# Reading a nanobody's interface with YojE, change by change

The target is YojE from Bacillaceae, possibly a single domain of it.

Target sequence: MKENVRQEELLDAYLSIWNNRKVTDGGGREVLSELIHRELLDENAHPRARKPVLEKFYLCIKRVLESSLSEEMKNAIVMAYITELERL

Starting nanobody, numbered sequentially rather than by an antibody scheme: QLQLVESGGGLVQPGGSLRLSCEASGFPVEDYFIYWYRQAPGKQRELVAFILLGDLTTMADSVKGRFTISRDNAKNTVYLQMNSLRPEDTAIYYCVTLASRGRRVTFYWGKGTPVTVSS

This is the structural model for those sequences.
């Protein structure tokens, strides 16, 4: 069973399920963690209009699960979201 | 108060089956993200399966085709049906949910239910 998901592949999969964001090369795992962190905190919204973290988490996980990504990649991205949520 | 209690673990021979139960109290299981992880002694935890609103589910590759996650809302319980068990499935299995507590998200998990697959 293949379990080796490279950090760059994980970042690419994450970006494929969101709109046309672009990232500067900066070490894929740290970039992915920062993107998820910002998304969970709803940082693109005005501070008074930001959604609660748990609401953002559910929306993000739903989008991942409904995507066309492989089950391996879906699982890896969900793990990344859970890991980042634990750090908040 | 949110609580989760796992049960259904035990000793089983390779190729056998077990059904784990995660009985919830203090919240309805159909409204929450619930997942199972497992941890063998000396190993890192491994996400096994999860279930989310509208019965969205996924399984880890290591158990896909052998395990199924489901829920029974009347019993407020999430199940992990484990078939074709292998020795590498030996671990303590935990169910987990999460909820908002003030501004933060808090994780809730049970004490675990041990599963041993051995002849």

All structures and binding effects here are computed, not measured.

## 1. p.Leu56Phe and p.Leu98Glu

p.Leu56Phe with p.Leu98Glu: a worse binder, by prediction. In the starting design, our first baseline, CDR2's Leu56 rests against target Lys62 and Leu65, while CDR3's Leu98 sits among target Leu54, Phe57 and Leu85.

The variant cannot be placed reliably, so its contacts are unknown. Burying a charged glutamate in that oily patch is probably costly, though the bulkier ring at position 56 may share the blame. Neither change is kept.

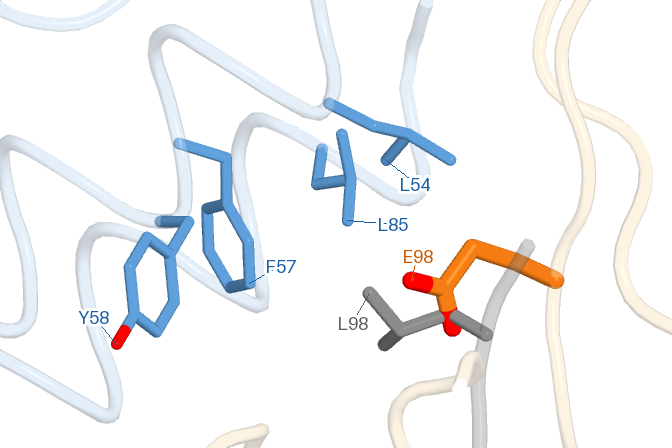
The p.Leu98Glu change, with the old side chain in gray, the new one in orange, and target Leu54, Phe57, Tyr58 and Leu85 in blue. Throughout, dashed lines are the polar contacts of just the one model drawn; some don't hold up in repeat predictions, and the text doesn't count them.

## 2. p.Phe107Leu

A quick pass on p.Phe107Leu: it seems to hurt predicted binding. Phe107, in CDR3, lies across target Ile82, Leu85 and Glu86. Leucine is also hydrophobic, but it is smaller and may cover this stretch of helix less well than a flat ring. No dependable structure emerges to check that idea, and Phe107 stays.

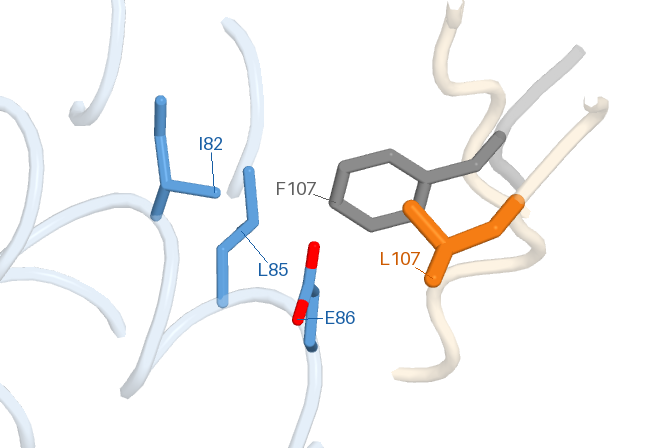
The p.Phe107Leu change beside target Ile82, Leu85 and Glu86.

## 3. p.Phe33Pro and p.Leu98Gln

For p.Phe33Pro with p.Leu98Gln, the model expects binding to fall sharply. CDR1's Phe33 touches target Phe57, Tyr58 and Ile82, and its backbone hydrogen-bonds to that tyrosine.

Proline removes the aromatic ring and constrains the backbone, while glutamine brings a polar amide to the hydrophobic patch around binder position 98. Either could do harm, and the modelled complex is too uncertain to separate them. Both are dropped.

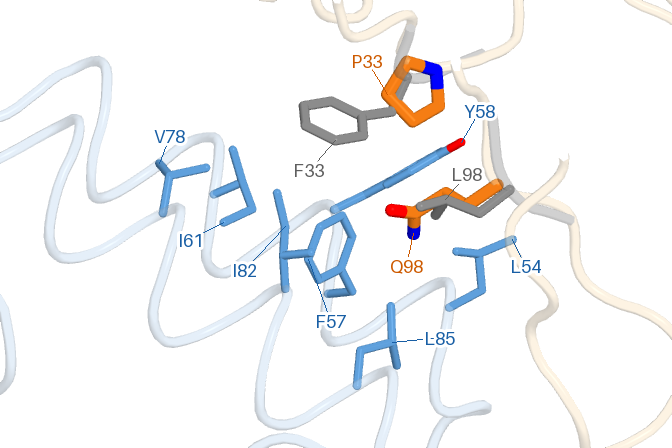
The p.Leu98Gln and p.Phe33Pro changes laid onto the baseline's pose, with target residues including Leu54, Phe57, Tyr58, Ile82 and Leu85.

## 4. p.Tyr32Lys and p.Leu56Arg

The predicted call on p.Tyr32Lys with p.Leu56Arg: worse. Tyr32, in CDR1, only grazes target Tyr58, whereas binder Leu56 lies against target Lys62 and Leu65. An arginine there could be repelled by the target's lysine. With two changes and no trustworthy geometry, that remains a guess. The baseline stands.

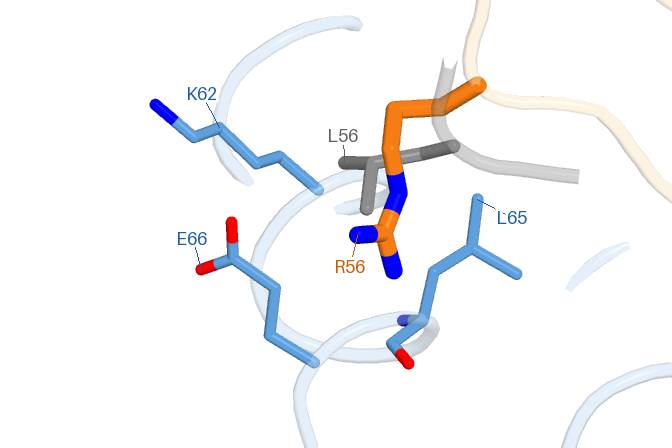
The p.Leu56Arg change near target Lys62, Leu65 and Glu66.

## 5. p.Phe33Val and p.Phe50Met

For this binder, p.Phe33Val with p.Phe50Met is predicted to be roughly neutral. Val33 holds none of the old ring's contacts steadily. In CDR2, Phe50 touches target Leu65 and Val78, while Met50 meets Val78 and Ile82.

Elsewhere, binder Leu47 picks up target Val78, and binder Leu53 reaches target Tyr58. These neighbours may make up for the lost aromatic surface. With no net gain, the pair is not carried forward.

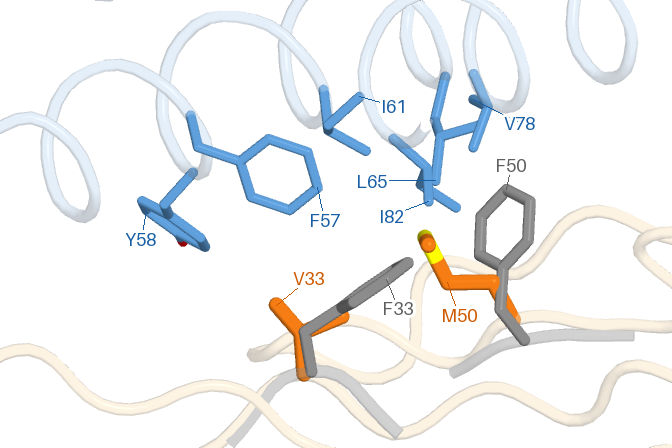
The p.Phe50Met and p.Phe33Val changes among target Phe57, Tyr58, Ile61, Leu65, Val78 and Ile82.

## 6. p.Leu52Met and p.Ser100Ala

The variant with p.Leu52Met and p.Ser100Ala is predicted to bind more tightly than the baseline. CDR2's Leu52 contacts target Tyr58 and Ile61, and the longer methionine adds Lys62 and Leu65. In CDR3, Ser100 only brushes target Leu54, but Ala100 settles against it, a methyl group being a natural partner for leucine.

Hydrogen bonds from binder Phe33 to target Tyr58 and from binder Thr58 to target Glu71 disappear. The extra packing seems to outweigh them, although this pair alone cannot show which change matters. Both enter the baseline.

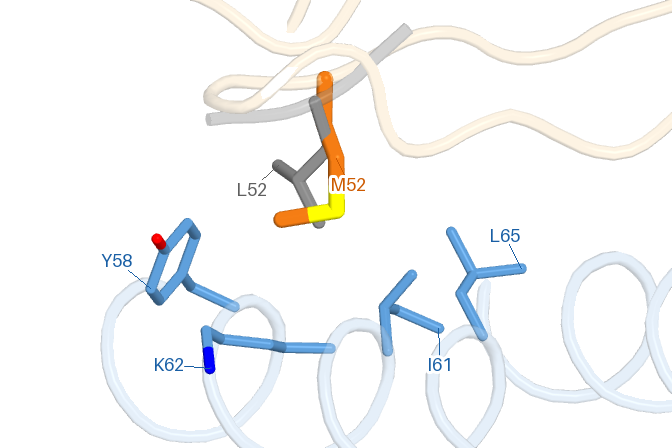
The p.Leu52Met change with target Tyr58, Ile61, Lys62 and Leu65.

## 7. p.Thr58Phe

p.Thr58Phe: a weaker binder in the model. In the current baseline, CDR2's Thr58 sits against target Leu65, Asn75 and Val78 and hydrogen-bonds to the backbone of Asn75. Phenylalanine touches the same residues but has no hydroxyl for that bond.

Binder Lys64 gains a salt bridge with target Glu71, yet binder Leu47, Met52 and Leu56 lose touch with target Val78, Leu65 and Glu66, respectively. In this setting, the ring appears to fit at its neighbours' expense. Threonine stays.

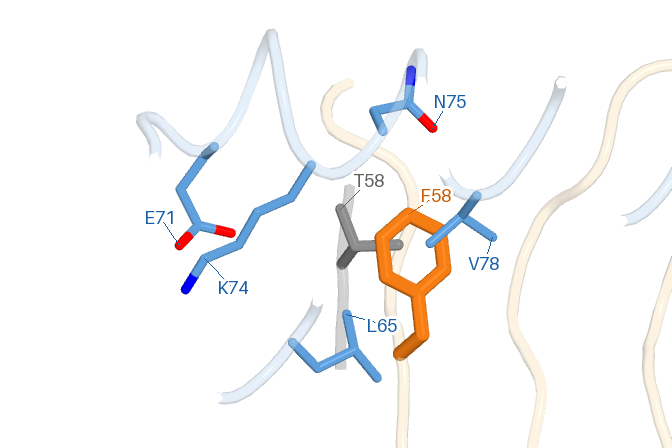
The p.Thr58Phe change beside target Leu65, Glu71, Lys74, Asn75 and Val78.

## 8. p.Leu56Glu

At a quick look, p.Leu56Glu seems to hurt computed binding. Binder Leu56 lies along target Lys62, Leu65 and Glu66. Glutamate keeps the Leu65 contact and forms a salt bridge with Lys62, but it also sits close to the negative Glu66. Binder Thr58 meanwhile trades its packing against target Asn75 for a hydrogen bond to Glu71.

Repulsion and lost hydrophobic surface plausibly cost more than the salt bridge earns, so judge a new charge against all its neighbours. The change is discarded.

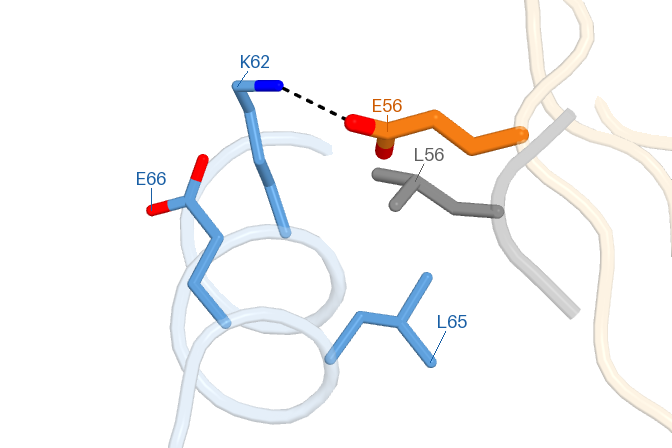
The p.Leu56Glu change facing target Lys62, Leu65 and Glu66.

## 9. p.Phe33Trp and p.Phe107Leu

For p.Phe33Trp with p.Phe107Leu, the model expects binding to fall. In the baseline, binder Phe33 meets target Phe57 and Tyr58, and binder Phe107 meets target Leu85 and Glu86. The variant's own placement is unresolved.

Since p.Phe107Leu is unfavorable alone in variant 2, it may account for this result too, leaving tryptophan's effect open. Neither is retained.

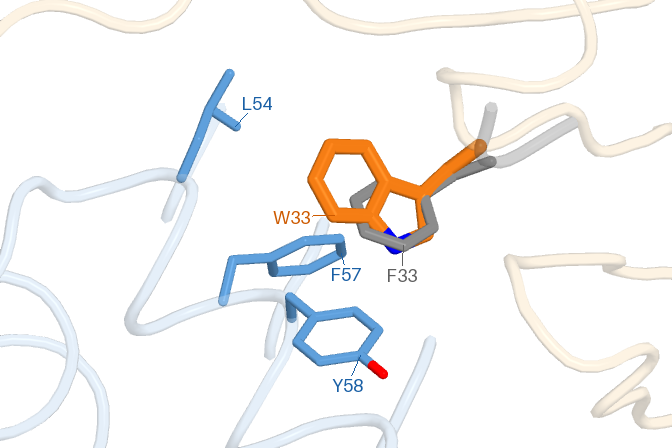
The p.Phe33Trp change next to target Leu54, Phe57 and Tyr58.

## 10. p.Thr58Asn and p.Leu98Ser

The computed call on p.Thr58Asn with p.Leu98Ser: better. Binder Asn58 hydrogen-bonds to target Asn75 but gives up threonine's packing. Binder Ser98 leaves target Phe57 and only skims Leu54 and Leu85. Binder Leu47 and Phe50 also lose some hydrophobic contact.

The gains come in the framework: binder Tyr37 and Asp61 hydrogen-bond to target Glu86 and Asn75, respectively, and binder Lys64 forms a salt bridge with target Glu71. Perhaps a small residue at position 98 lets the nanobody settle differently, as the longer glutamate and glutamine might not. Neither change is tested alone, and both join the baseline.

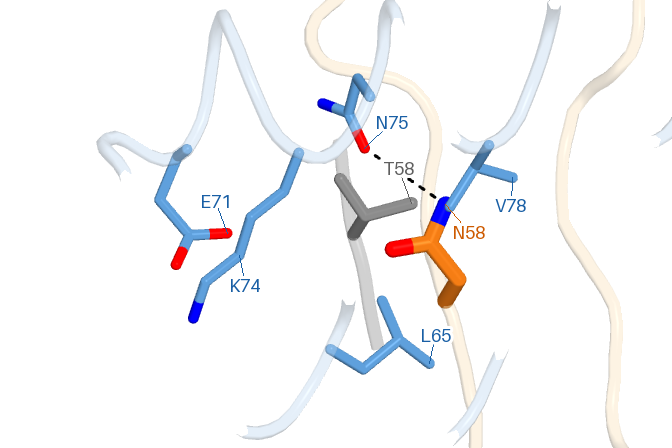
The p.Thr58Asn change with target Leu65, Glu71, Lys74, Asn75 and Val78.

## 11. p.Met52Leu

For this binder, p.Met52Leu is predicted to help binding. Met52 touches target Tyr58, Ile61 and Lys62, and the restored leucine exchanges Lys62 for Phe57. Binder Phe33, Leu47 and Leu56 gain contact with target Leu54, Ile82 and Tyr58, respectively, although binder Asn58 loses its hydrogen bond.

Branched leucine seems to allow a snugger fit across the hydrophobic face, and it is carried forward. This hints that Ala100 drives the gain in variant 6, though the surrounding sequence now differs.

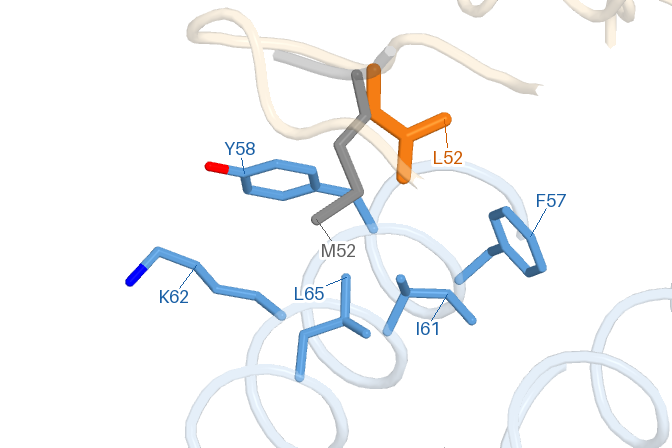
The p.Met52Leu change among target Phe57, Tyr58, Ile61, Lys62 and Leu65.

## 12. p.Thr57Asp

The p.Thr57Asp variant is expected to bind far less tightly than the baseline. CDR2's Thr57 has only a glancing contact with target Leu65, and the variant yields no reliable arrangement, so contacts do not explain a loss this large. Aspartate might disturb the loop between binder Leu56 and Asn58. The baseline keeps threonine.

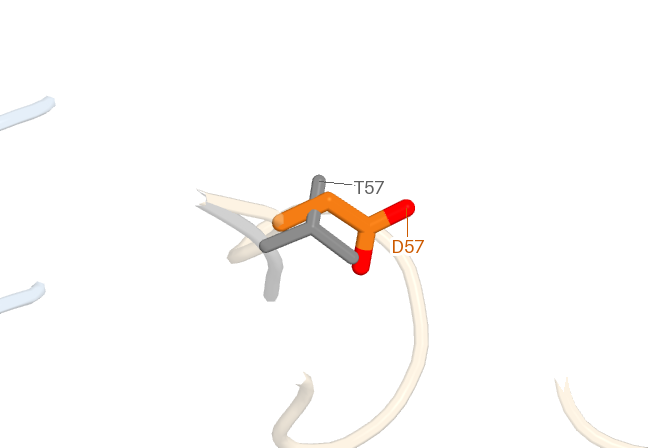
The p.Thr57Asp change laid onto the baseline's pose, with no target residue near enough to draw.

## 13. p.Ala99Thr and p.Val105Ile

p.Ala99Thr with p.Val105Ile: essentially no change in predicted binding. Both sit in CDR3. Position 99 hardly reaches target Leu54 with either side chain. Ile105, like valine, nestles against target Val53, Leu54, Leu85 and Leu88, and keeps a backbone-to-backbone hydrogen bond with Leu88. The added bulk finds no new partner, and the baseline is unchanged.

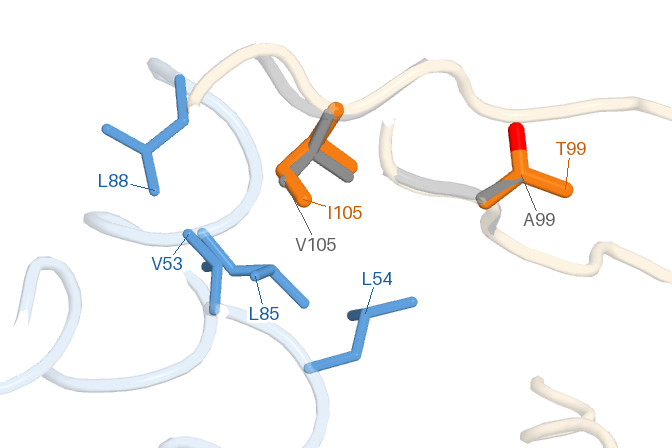
The p.Val105Ile and p.Ala99Thr changes near target Val53, Leu54, Leu85 and Leu88.

## 14. p.Asn58Phe

A quick pass on p.Asn58Phe: it seems to help modelled binding. Binder Asn58 now makes only faint contact with target Leu65, Asn75 and Val78. Phenylalanine presses against all of them and reaches Met79. Binder Tyr37 adds packing against target Glu86, and binder Asp61 now uses its backbone to bond with target Asn75.

Why does variant 7 go the other way? There the ring replaces a well-engaged threonine, in a binder carrying Met52 and Leu98. Here it replaces a loosely engaged asparagine, with Leu52 and Ser98 present, so it probably has less to lose and may have more room. Phe58 joins the baseline.

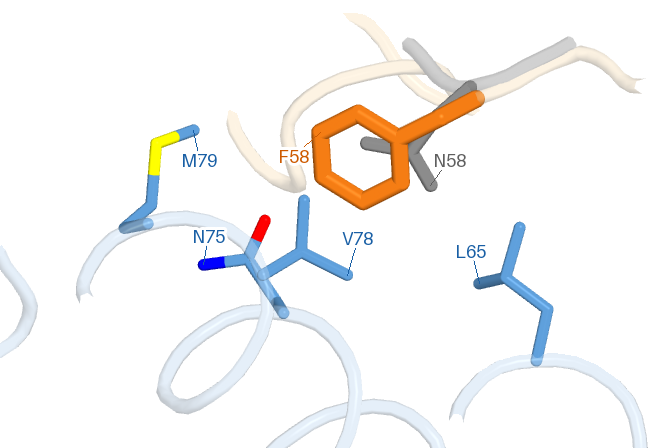
The p.Asn58Phe change beside target Leu65, Asn75, Val78 and Met79.

## 15. p.Leu56Lys

For p.Leu56Lys, the model expects binding to drop. Binder Leu56 now spans target Tyr58, Ile61, Lys62 and Leu65. Lysine retains only Leu65 while forming a salt bridge with Glu66, and binder Leu52 slips off target Phe57. As with glutamate, an ion pair seems poor compensation for leucine's packing. Leu56 stays.

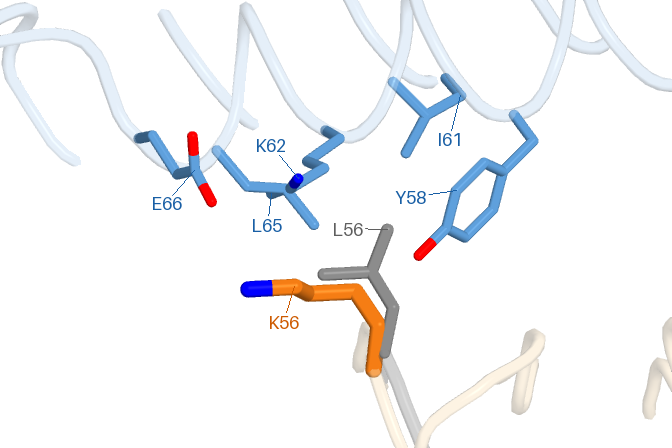
The p.Leu56Lys change with target Tyr58, Ile61, Lys62, Leu65 and Glu66.

## 16. p.Thr57Val and p.Phe107Trp

The predicted call on p.Thr57Val with p.Phe107Trp: no real difference. Binder Val57, similar in shape to threonine, still just grazes target Leu65. Binder Trp107 covers target Leu85 and Glu86 as phenylalanine does, while binder Val105 loses contact with target Val53 and Leu85. The larger ring appears tolerated, but the pair offers no advantage and is left out.

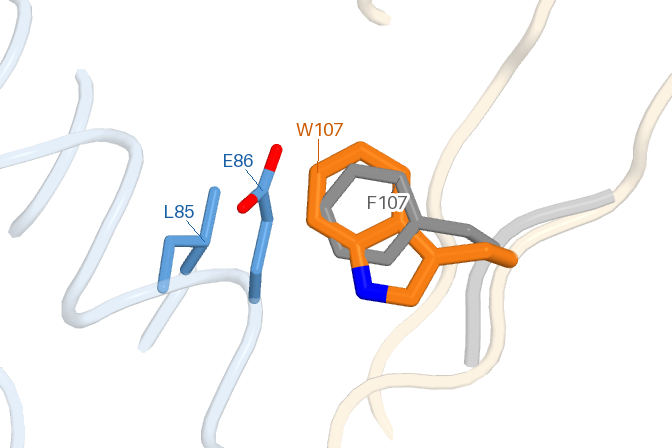
The p.Phe107Trp change against target Leu85 and Glu86.

## The resulting design

Variant 14 is the best overall, predicted to bind far better than the start, with a confidently modelled interface. Its net changes are p.Thr58Phe, p.Leu98Ser and p.Ser100Ala.

Final sequence: QLQLVESGGGLVQPGGSLRLSCEASGFPVEDYFIYWYRQAPGKQRELVAFILLGDLTFMADSVKGRFTISRDNAKNTVYLQMNSLRPEDTAIYYCVTSAARGRRVTFYWGKGTPVTVSS

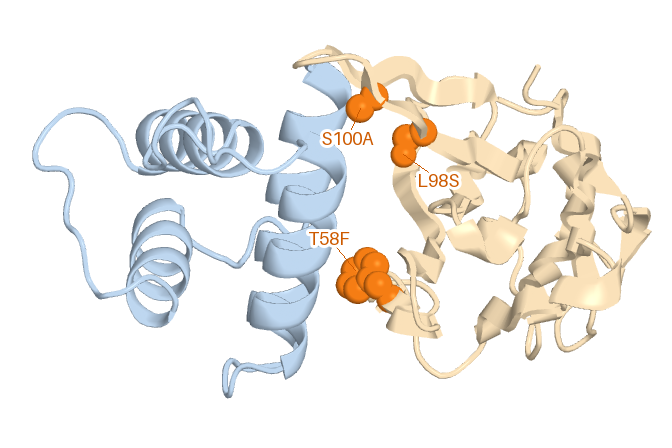
The final complex, with the target in pale blue, the binder in pale orange and the side chains that differ from the start as orange spheres.

## What YojE wants from a binder

The predictions favor hydrophobic coverage of the target's helices. Binder Phe33, Leu52 and Leu56 cover the stretch from target Leu54 to Leu65, with leucine preferred at 56 and, in the later setting, at 52. Binder Leu47, Phe50 and Phe58 gather around target Val78, Met79 and Ile82, though the ring at 58 pays off in only one of the settings tried.

In CDR3, the favored combination has small residues at 98 and 100, each tested only in a pair, a branched aliphatic residue at 105 and an aromatic one at 107. Framework Tyr37, Asp61 and Lys64 add polar links to target Glu86, Asn75 and Glu71, respectively.

The predictions argue against a charge at binder position 56, even one that makes a salt bridge, and against aspartate at 57 or leucine at 107. Proline at 33 and glutamate or glutamine at 98 are also suspect, although that evidence comes only from paired changes.